# Fitting a minibinder to a VgrG/Pvc8 family protein

This site mixes oily side chains with charged ones, many of them acidic, across strands and loops. A binder has to cover the hydrophobic surface without burying a charge that has no partner. The target is a contractile injection system protein of the VgrG/Pvc8 family from Paenibacillus dendritiformis, possibly a single domain of it.

Target sequence: MSTSTKLAGYGNIQIVSPYEIHCLSTLRVEKKVNEHARMWLTAIIPEEKKDSCVDMANDTDTIEIRELSDEGDVIRTLFHGVLSDIAAKVVRGVYHLEMEAVSHSYRLDLKPKTRSFQNHKMRYEELVQHILSDYPGSDFIDLTFDNAPLDQFTVQYEETDWQFLKRMVSRFGTALIPEAAADSPKLWVGLPEGKPDSLRNTNYQVLRSHNNFGQKEEGVTSYL

Starting binder, a helical protein of 91 residues: GKSFSELLKKLIEKMEDFFVDNNGKSFDEDEIKDADKALDKIKEKYEKGDFFSAFILLADFAFKILDDADDPKDRKEFKKLFKELYKFFYS

Predicted complex (target, then binder):
């Protein structure tokens, strides 16, 4: 069942999630080759919401992090994924929310499978398409296979689809890279050199104003 | 073989057609504004001969273009052109 969606803005960052977030403290988005993209967020929540955020958490809840222009327009999505952990705690009467999320590519990494691919004339692109057919909304962009056939009996053995695809791509000396901004499992097969903005790491810490009333805090884009 | 600028022009045209054909069904209003501004910037870079910048800006939209493509032939052609352009940067 879908949950309601809320928007929270902090400087040039907009958070789209089912949770009411009072004040963003930190945000980190990490994107590495061959790894699912990950997000960590800490925030202050209203006292009235102290129990409801954790109690209402659902394993299908999603979060999207957007970058905004000075005019308030969305420039790009920095991260879109599934919440993997959420916790609330109290420090001196202030309620803090801590959230972690993982890109939608993680759906490929849930269940080990054992199966074989006996058609040695099957192309690697066809293999990827076959595997992705189990994942609604999935897609890929191939930068490396060059229409190569498998040319051998191929076995997925006690491997998730993610693990298996990484191993297949490694035969070409390159990597599997999730598109962290997508709302479904989208994969780059091969390293898109030049690093499009959608693949950059994001580190953000909100500078807190000592004058809290009537002013918005400006964001600081990186400490790492 | 095709030149890099001809391949890139074809990709830009496909992005433009996608934006027109989709009429915003796959995007909210803010995403449509972002795509329209990006397309203008991509065309500007292309006209000035800055093909690498145009390609990198277009790459941010690649999966959105593919999601809205109804015809499997169009999806295959887009992926082929994208890969050919990518290879020009590394040949």
């Amino acid at each position: 069942m879908s949950t309601s969606t809320k928007l929270a803005g902090y400087g040039n960052i907009q958070i789209v999630s089912p949770y009411e977030i009072h004040c963003l403290s930190t945000l980190r988005v990490e994107k590495k080759v061959n790894e699912h993209a990950r997000m960590w967020l800490t925030a202050i929540i209203p006292e009235e919401k102290k129990d409801s955020c954790v109690d209402m958490a659902n394993d299908t809840d999603t979060i999207e992090i957007r970058e905004l222009s000075d005019e308030g327009d969305v420039i790009r999505t920095l991260f879109h994924g599934v919440l993997s952990d959420i916790a609330a705690k109290v420090v001196r009467g202030v309620y803090h929310l801590e959230m972690e999320a993982v890109s939608h590519s993680y759906r490929l990494d849930l269940k080990p499978k054992t199966r074989s691919f006996q058609n040695h004339k099957m192309r690697y692109e066809e293999l990827v398409q076959h595997i992705l057919s189990d994942y609604p909304g999935s897609d890929f962009i191939d930068l490396t296979f060059d229409n190569a056939p498998l040319d051998q009996f191929t076995v997925q053995y006690e491997e998730t689809d993610w693990q298996f695809l990484k191993r297949m791509v490694s035969r070409f000396g390159t990597a599997l890279i999730p598109e962290a901004a997508a709302d479904s499992p989208k994969l780059w097969v091969g390293l898109p050199e030049g690093k499009p903005d959608s693949l950059r790491n994001t580190n953000y810490q909100v500078l807190r104003s000592h004058n809290n009333f009537g002013q918005k805090e400006e964001g600081v884009t990186s400490y790492l | 073989g095709k030149s890099f600028s001809e391949l890139l022009k074809k990709l830009i045209e496909k992005m433009e057609d996608f934006f027109v054909d989709n009429n915003g069904k796959s995007f909210d209003e803010d995403e449509i504004k972002d795509a329209d501004k990006a397309l203008d910037k991509i065309k500007e870079k292309y006209e000035k001969g800055d093909f690498f910048s145009a390609f990198i800006l277009l790459a941010d939209f690649a999966f959105k273009i593919l999601d809205d493509a109804d015809d499997p032939k169009d999806r295959k052609e887009f992926k082929k052109l994208f890969k050919e352009l990518y290879k020009f940067f590394y040949s």

All structures and binding effects described here are computer predictions, not laboratory measurements. Each design mutates the baseline, meaning the best binder so far, and is compared with it.

## D60->K + R75->K

Binder D60, in helix 3, lies near the like-charged target D197, while binder R75, in helix 4, forms a salt bridge with target D139. What happens when both become lysine?

Prediction: The design scores far below the baseline, and no reliable binding arrangement emerges. Lysine might not reproduce arginine's broad hydrogen bonding, but either mutation could be responsible.

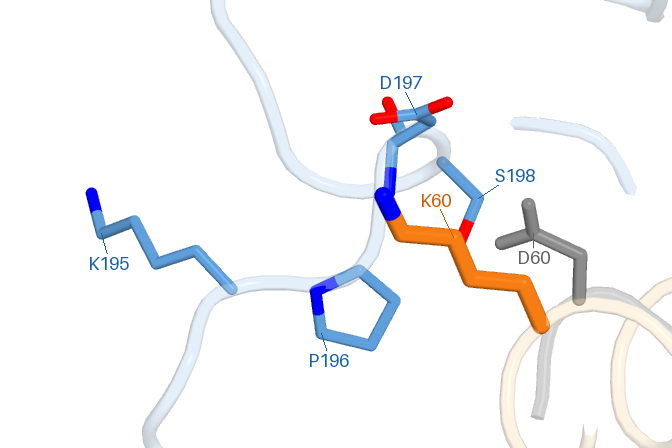
D60->K is overlaid on the earlier pose near target P196 and D197, with the old side chain gray, the new one orange and target residues blue. In every panel, a dashed line is a polar contact in that particular model; the description keeps to bonds found in a majority of the models.

## D28->T + D34->E + D60->E + K64->P

Binder D28, in a loop, and K64, in helix 3, have no stable target contacts. D34, in helix 2, grazes target V74, and D60 is near target D197. How does this combination fare?

Prediction: It underperforms badly in silico, with no dependable placement on the target. Proline lacks the backbone hydrogen that a helix needs, so P64 is a plausible but unproven cause.

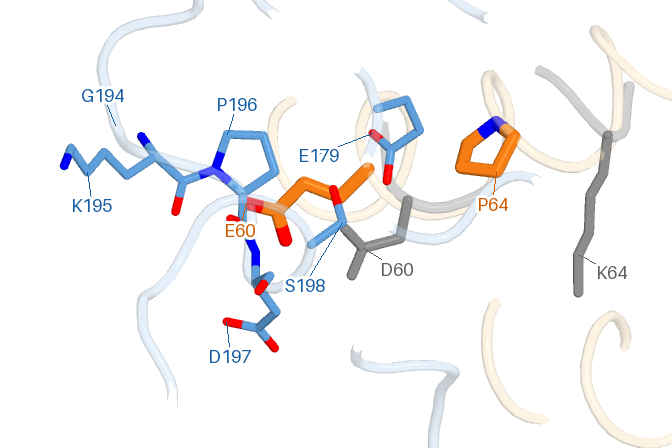
D60->E and K64->P are overlaid on the earlier pose beside target E179, P196 and D197.

## L11->I + K37->Y

Binder L11, in helix 1, has no lasting target contact, and K37, in helix 2, pairs with target D73. What follows from exchanging that charge for a ring while also changing L11?

Prediction: The modelled interaction gets stronger, and this becomes the baseline. Y37 rests against target I75, binder A62 gains contact with target W188, and I11 stays off the interface. Covering the oily I75 may be worth more than an exposed salt bridge, though the mutations are not tested separately.

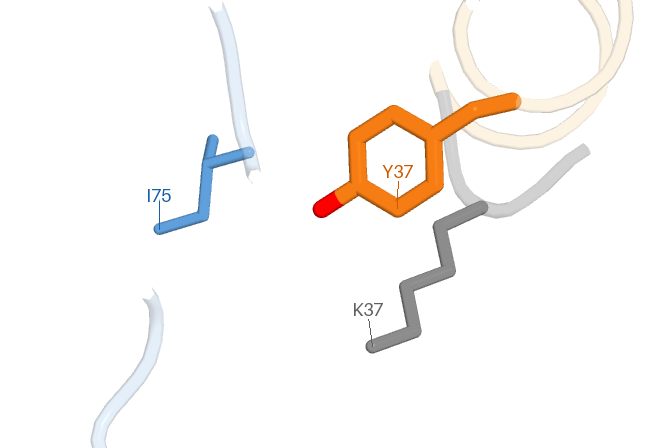
K37->Y is shown beside target I75, with the old binder overlaid on the new pose.

## D21->E + A59->S + D60->Q + Y90->N

Binder D21, in helix 1, has no stable target contact. In helix 3, A59 brushes target W188 and D60 brushes target P196. Y90, in helix 4, lies against target P192 and E193 and hydrogen bonds to the E193 backbone. What do these substitutions do?

Prediction: The design scores below the baseline. S59 sits against target W188, but E21, Q60 and N90 make no lasting contacts. The lost tyrosine contacts, or a polar hydroxyl beside the tryptophan, might contribute.

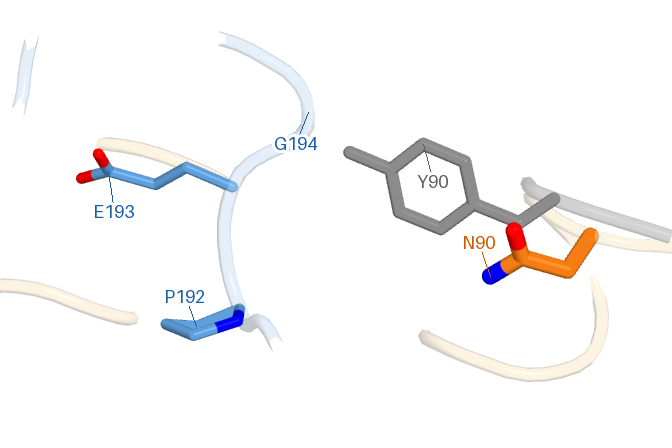
Y90->N is shown near target P192, E193 and G194.

## F63->W + L66->I + D67->W + K87->Y

In helix 3, binder F63 nestles among target D139, F140, I141, E179, K186, L187 and W188, and L66 touches target I141. Binder D67 pairs with target K186 near the like-charged D183, while K87, in helix 4, pairs with target D146. How does a more aromatic face perform?

Prediction: The modelled interaction gets much weaker, and the binder's position becomes uncertain. Crowding and the removal of charge pairs are both possible causes.

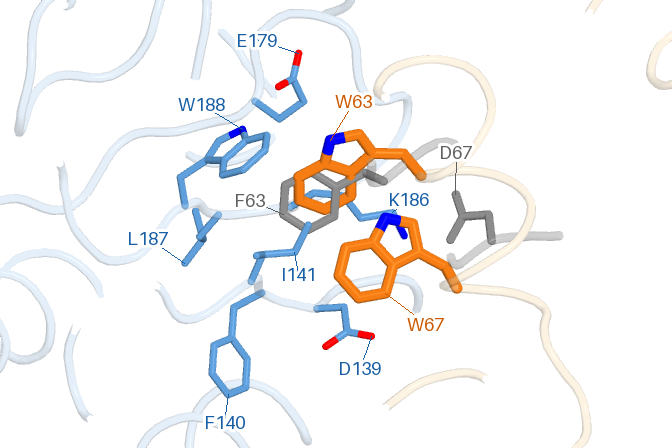
F63->W and D67->W are shown with target I141, K186, W188 and their neighbours.

## D67->T + K79->L + F82->E + Y90->Q

Binder D67 pairs with target K186. Along helix 4, K79 bridges to target D139 and hydrogen bonds to the F140 backbone, F82 covers target L143 and W188, and Y90 meets target P192 and E193. What is the effect of replacing them together?

Prediction: The design falls far below the baseline, without a trustworthy docked structure. It removes charge partners and puts an acid where a ring covered oily surface, and any of this could be costly.

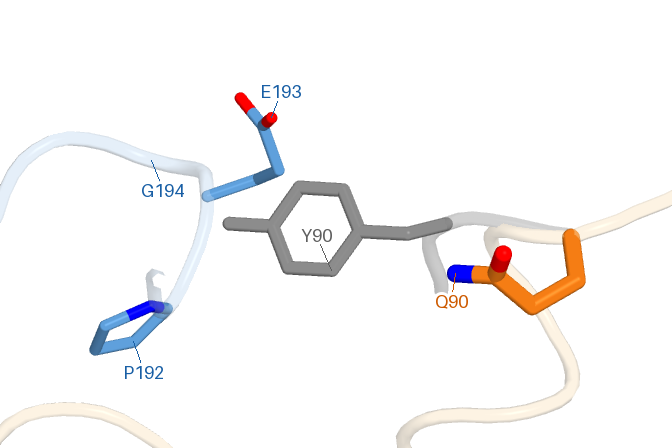
Y90->Q is overlaid on the earlier pose near target P192, E193 and G194.

## F63->Y + L66->I

Binder F63 occupies the pocket around target I141 and W188, and L66 also touches I141. What comes of adding a hydroxyl to one and moving the branch point of the other?

Prediction: This design heavily underperforms in silico and finds no well-defined binding mode. The pocket may accommodate a hydroxyl poorly, or isoleucine, branched near the backbone, may suit the helix less than leucine.

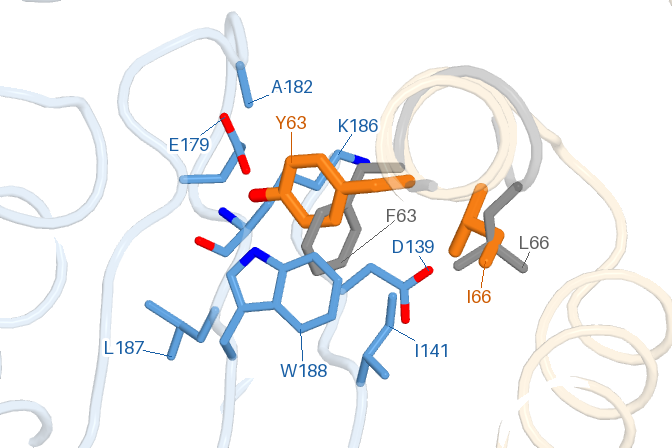
F63->Y and L66->I are overlaid on the earlier pose among target I141, E179, K186 and W188.

## D34->Q + A38->I + I56->A + D60->E

Binder D34 and A38, in helix 2, have no stable target contacts in this baseline. In helix 3, I56 rests on target G194 and D60 grazes target P196. How does this set compare?

Prediction: It outperforms the baseline in silico and replaces it. E60 forms a salt bridge with target R76, and Q34 lightly touches target V74, I75 and R76, while I38 and A56 make no lasting contacts. Glutamate's extra reach may help, but no design isolates it, and the earlier design carrying E60 with other mutations scores poorly.

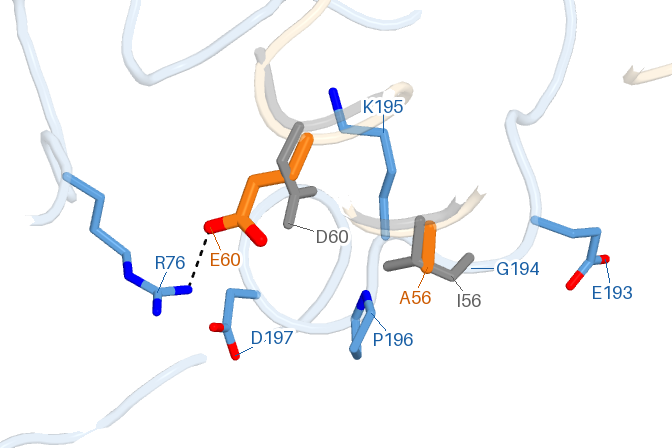
D60->E and I56->A are shown with target R76, G194, P196 and D197.

## Y90->N

Binder Y90 now only skims target E193 and G194. What does a small amide do in its place?

Prediction: The design scores about level with the baseline, which is retained. N90 still brushes target E193. The ring appears to add little here, although this does not settle its role in the earlier baseline, where it makes closer contacts.

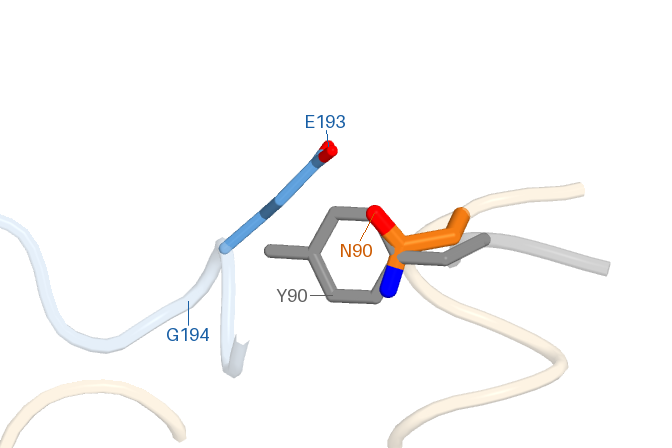
Y90->N is shown beside target E193 and G194.

## Q34->M + F63->W

Binder Q34 lightly touches target V74, I75 and R76, and F63 sits in the pocket by target I141 and W188. What happens with methionine and a larger ring?

Prediction: The modelled interaction gets far weaker. W63 touches the same target residues as phenylalanine, and M34 grazes target V74 and I75. Binder A59 gains contact with target W188 while A62 loses it, and binder F61 loses target R76. The larger ring may disturb the seating of helix 3, though M34 could share responsibility.

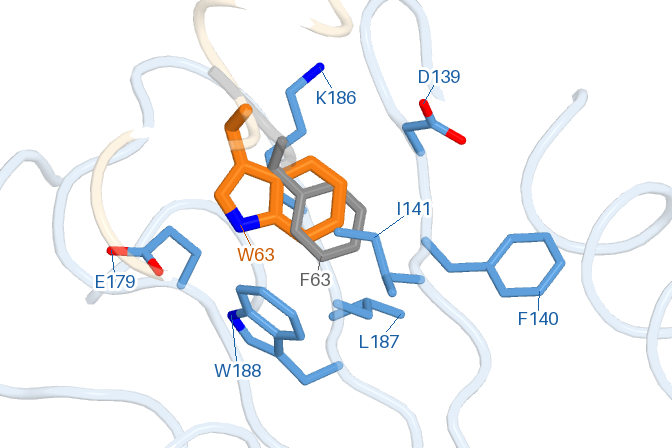
F63->W is shown among target D139, I141, E179, K186 and W188.

## F82->S

Binder F82 lies against target L143 and W188. How does a small polar side chain perform there?

Prediction: This single mutation scores far below the baseline. S82 makes only glancing contact with target I141 and W188, and the binder shifts. Binder F61 loses target R76, A59 meets target W188, and E60 reaches target A181 and the T77 backbone. These new contacts apparently cannot replace the hydrophobic cover of the ring.

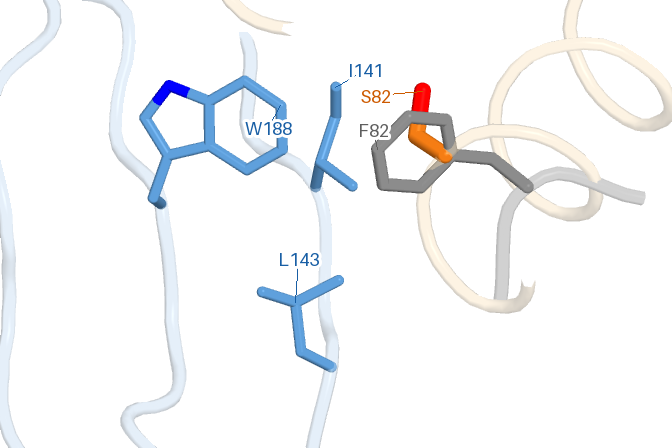
F82->S is shown with target I141, L143 and W188.

## K83->R

Binder K83, in helix 4, rests against target D142 and L143 and forms salt bridges with D142 and D146. Does it matter which side chain supplies the positive charge?

Prediction: Arginine underperforms lysine in silico. R83 keeps those salt bridges, adds one with target E125 and lies against target L143 and D146, while binder A59 gains target W188. The contacts do not explain the decline.

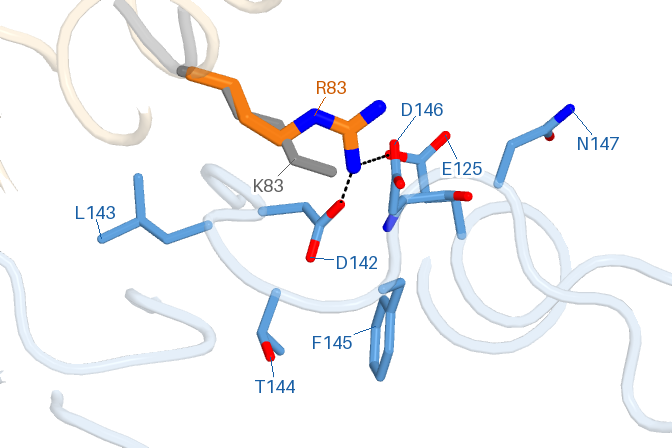
K83->R is shown near target E125, D142, L143 and D146.

## Y37->L + F63->Y + K79->R + Y90->E

Binder Y37 covers target I75, F63 fills its pocket, K79 engages target D139 and F140, and Y90 skims target E193 and G194. Where does this combination land?

Prediction: It scores far below the baseline. L37 leaves target I75 and only grazes D73 and V74, and E90 brushes target L143. R79 keeps lysine's contacts, while Y63 stays in the pocket and adds hydrogen bonds to the backbone of target F140, I141 and L187. Those bonds may not repay the cost of burying a hydroxyl, but the other mutations prevent a firm attribution.

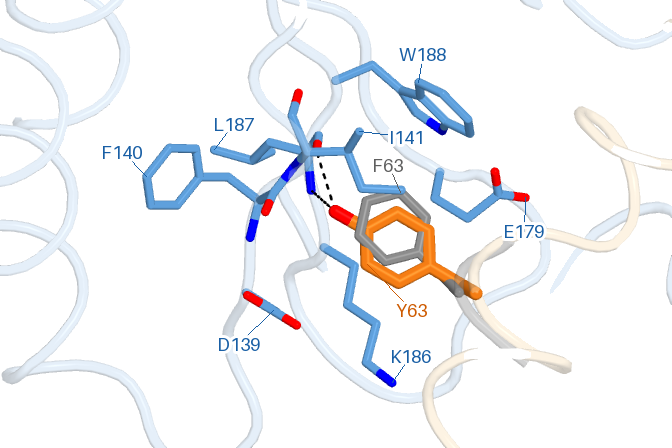
F63->Y is shown among target F140, I141, L187 and W188.

## K79->F

Binder K79 pairs with target D139 and hydrogen bonds to the F140 backbone, close to the oily I141. What does an aromatic ring do here?

Prediction: The modelled interaction gets much weaker. F79 rests against target I141 but makes neither polar contact. Binder D67 now sits near the like-charged target D139, and binder K83 loses its bridge to target D146. Lysine probably both grips the strand and offsets the local negative charge.

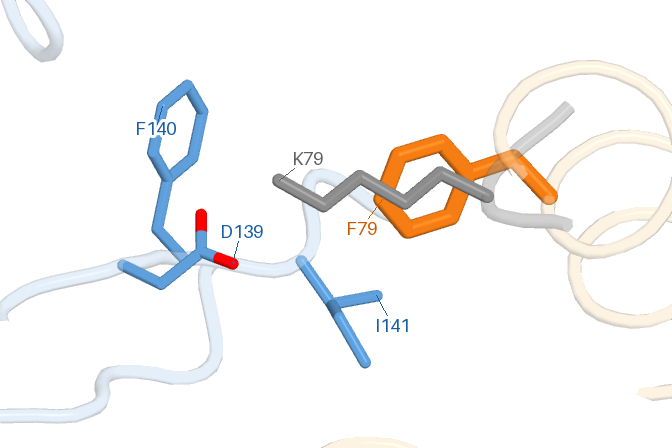
K79->F is shown beside target D139, F140 and I141.

## S5->A

Binder S5, in helix 1, has no stable contact with the target. What is the effect of removing its hydroxyl?

Prediction: The design scores above the baseline and takes its place. A5 also stays off the interface, so contacts offer no explanation. Alanine favors helices more than serine does and may steady the fold.

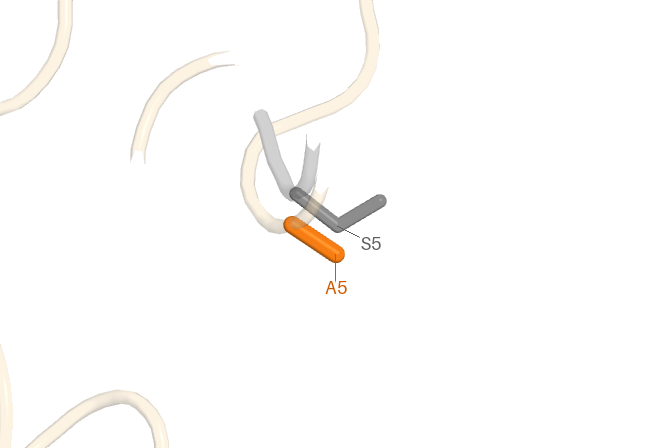
S5->A is shown with no target residue close enough to draw.

## L57->T + K64->P

Binder L57 and K64 belong to helix 3, and neither has a lasting target contact. How do threonine and proline fare there?

Prediction: The design underperforms in silico. Neither new residue engages the target, although binder F55 now meets target P196, the A56 backbone hydrogen bonds to target S198, and A59 meets target L199. Both substitutions are less favorable to a helix and may distort the one that carries F63.

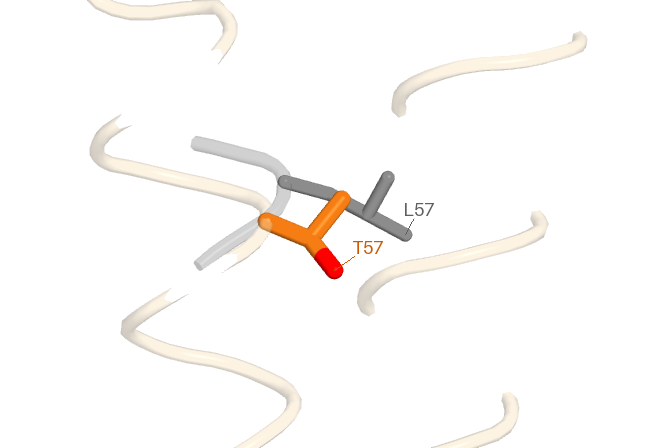
L57->T is shown with no target residue close enough to draw.

## The resulting binder

The best design carries S5->A + L11->I + D34->Q + K37->Y + A38->I + I56->A + D60->E. It scores far above the starting binder, and its interface is predicted with confidence.

Final sequence: GKSFAELLKKIIEKMEDFFVDNNGKSFDEDEIKQADYILDKIKEKYEKGDFFSAFALLAEFAFKILDDADDPKDRKEFKKLFKELYKFFYS

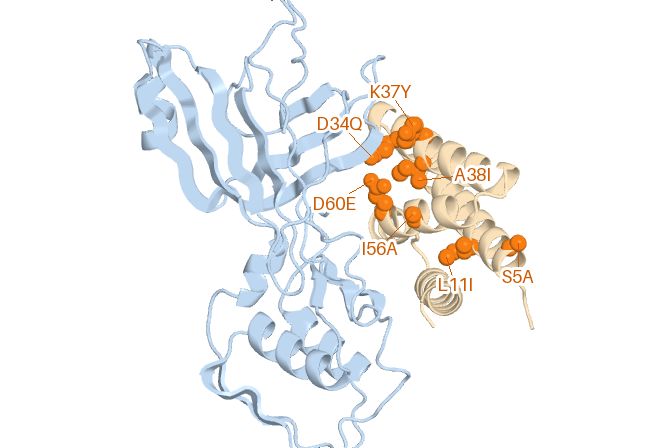
The whole final complex is shown with the target pale blue, the binder pale orange and the side chains that differ from the start as orange spheres.

## What this target wants

The predictions favor a hydrophobic center on binder helices 3 and 4. F82 covers target L143 and W188, and serine is a poor substitute. F63 fills the pocket by target I141 and W188, and every design with tyrosine or tryptophan there scores far lower, though always with other mutations present. Binder A62, L66 and Y86 extend this patch.

Around it, the models favor complementary charge. Binder K79 serves target D139 and the F140 backbone, and K83 suits target D142 and D146 better than arginine does. Binder K87, D67 and K33 pair with target D146, K186 and D73, respectively. Y37 against target I75 and E60 opposite target R76 arrive in improved designs, with shared credit. Binder position 90 tolerates asparagine.

The predictions argue against stripping the ring from position 82 or the charge from position 79 and, less directly, against altering F63 or placing proline in helix 3. They also show that added contacts do not guarantee a better design.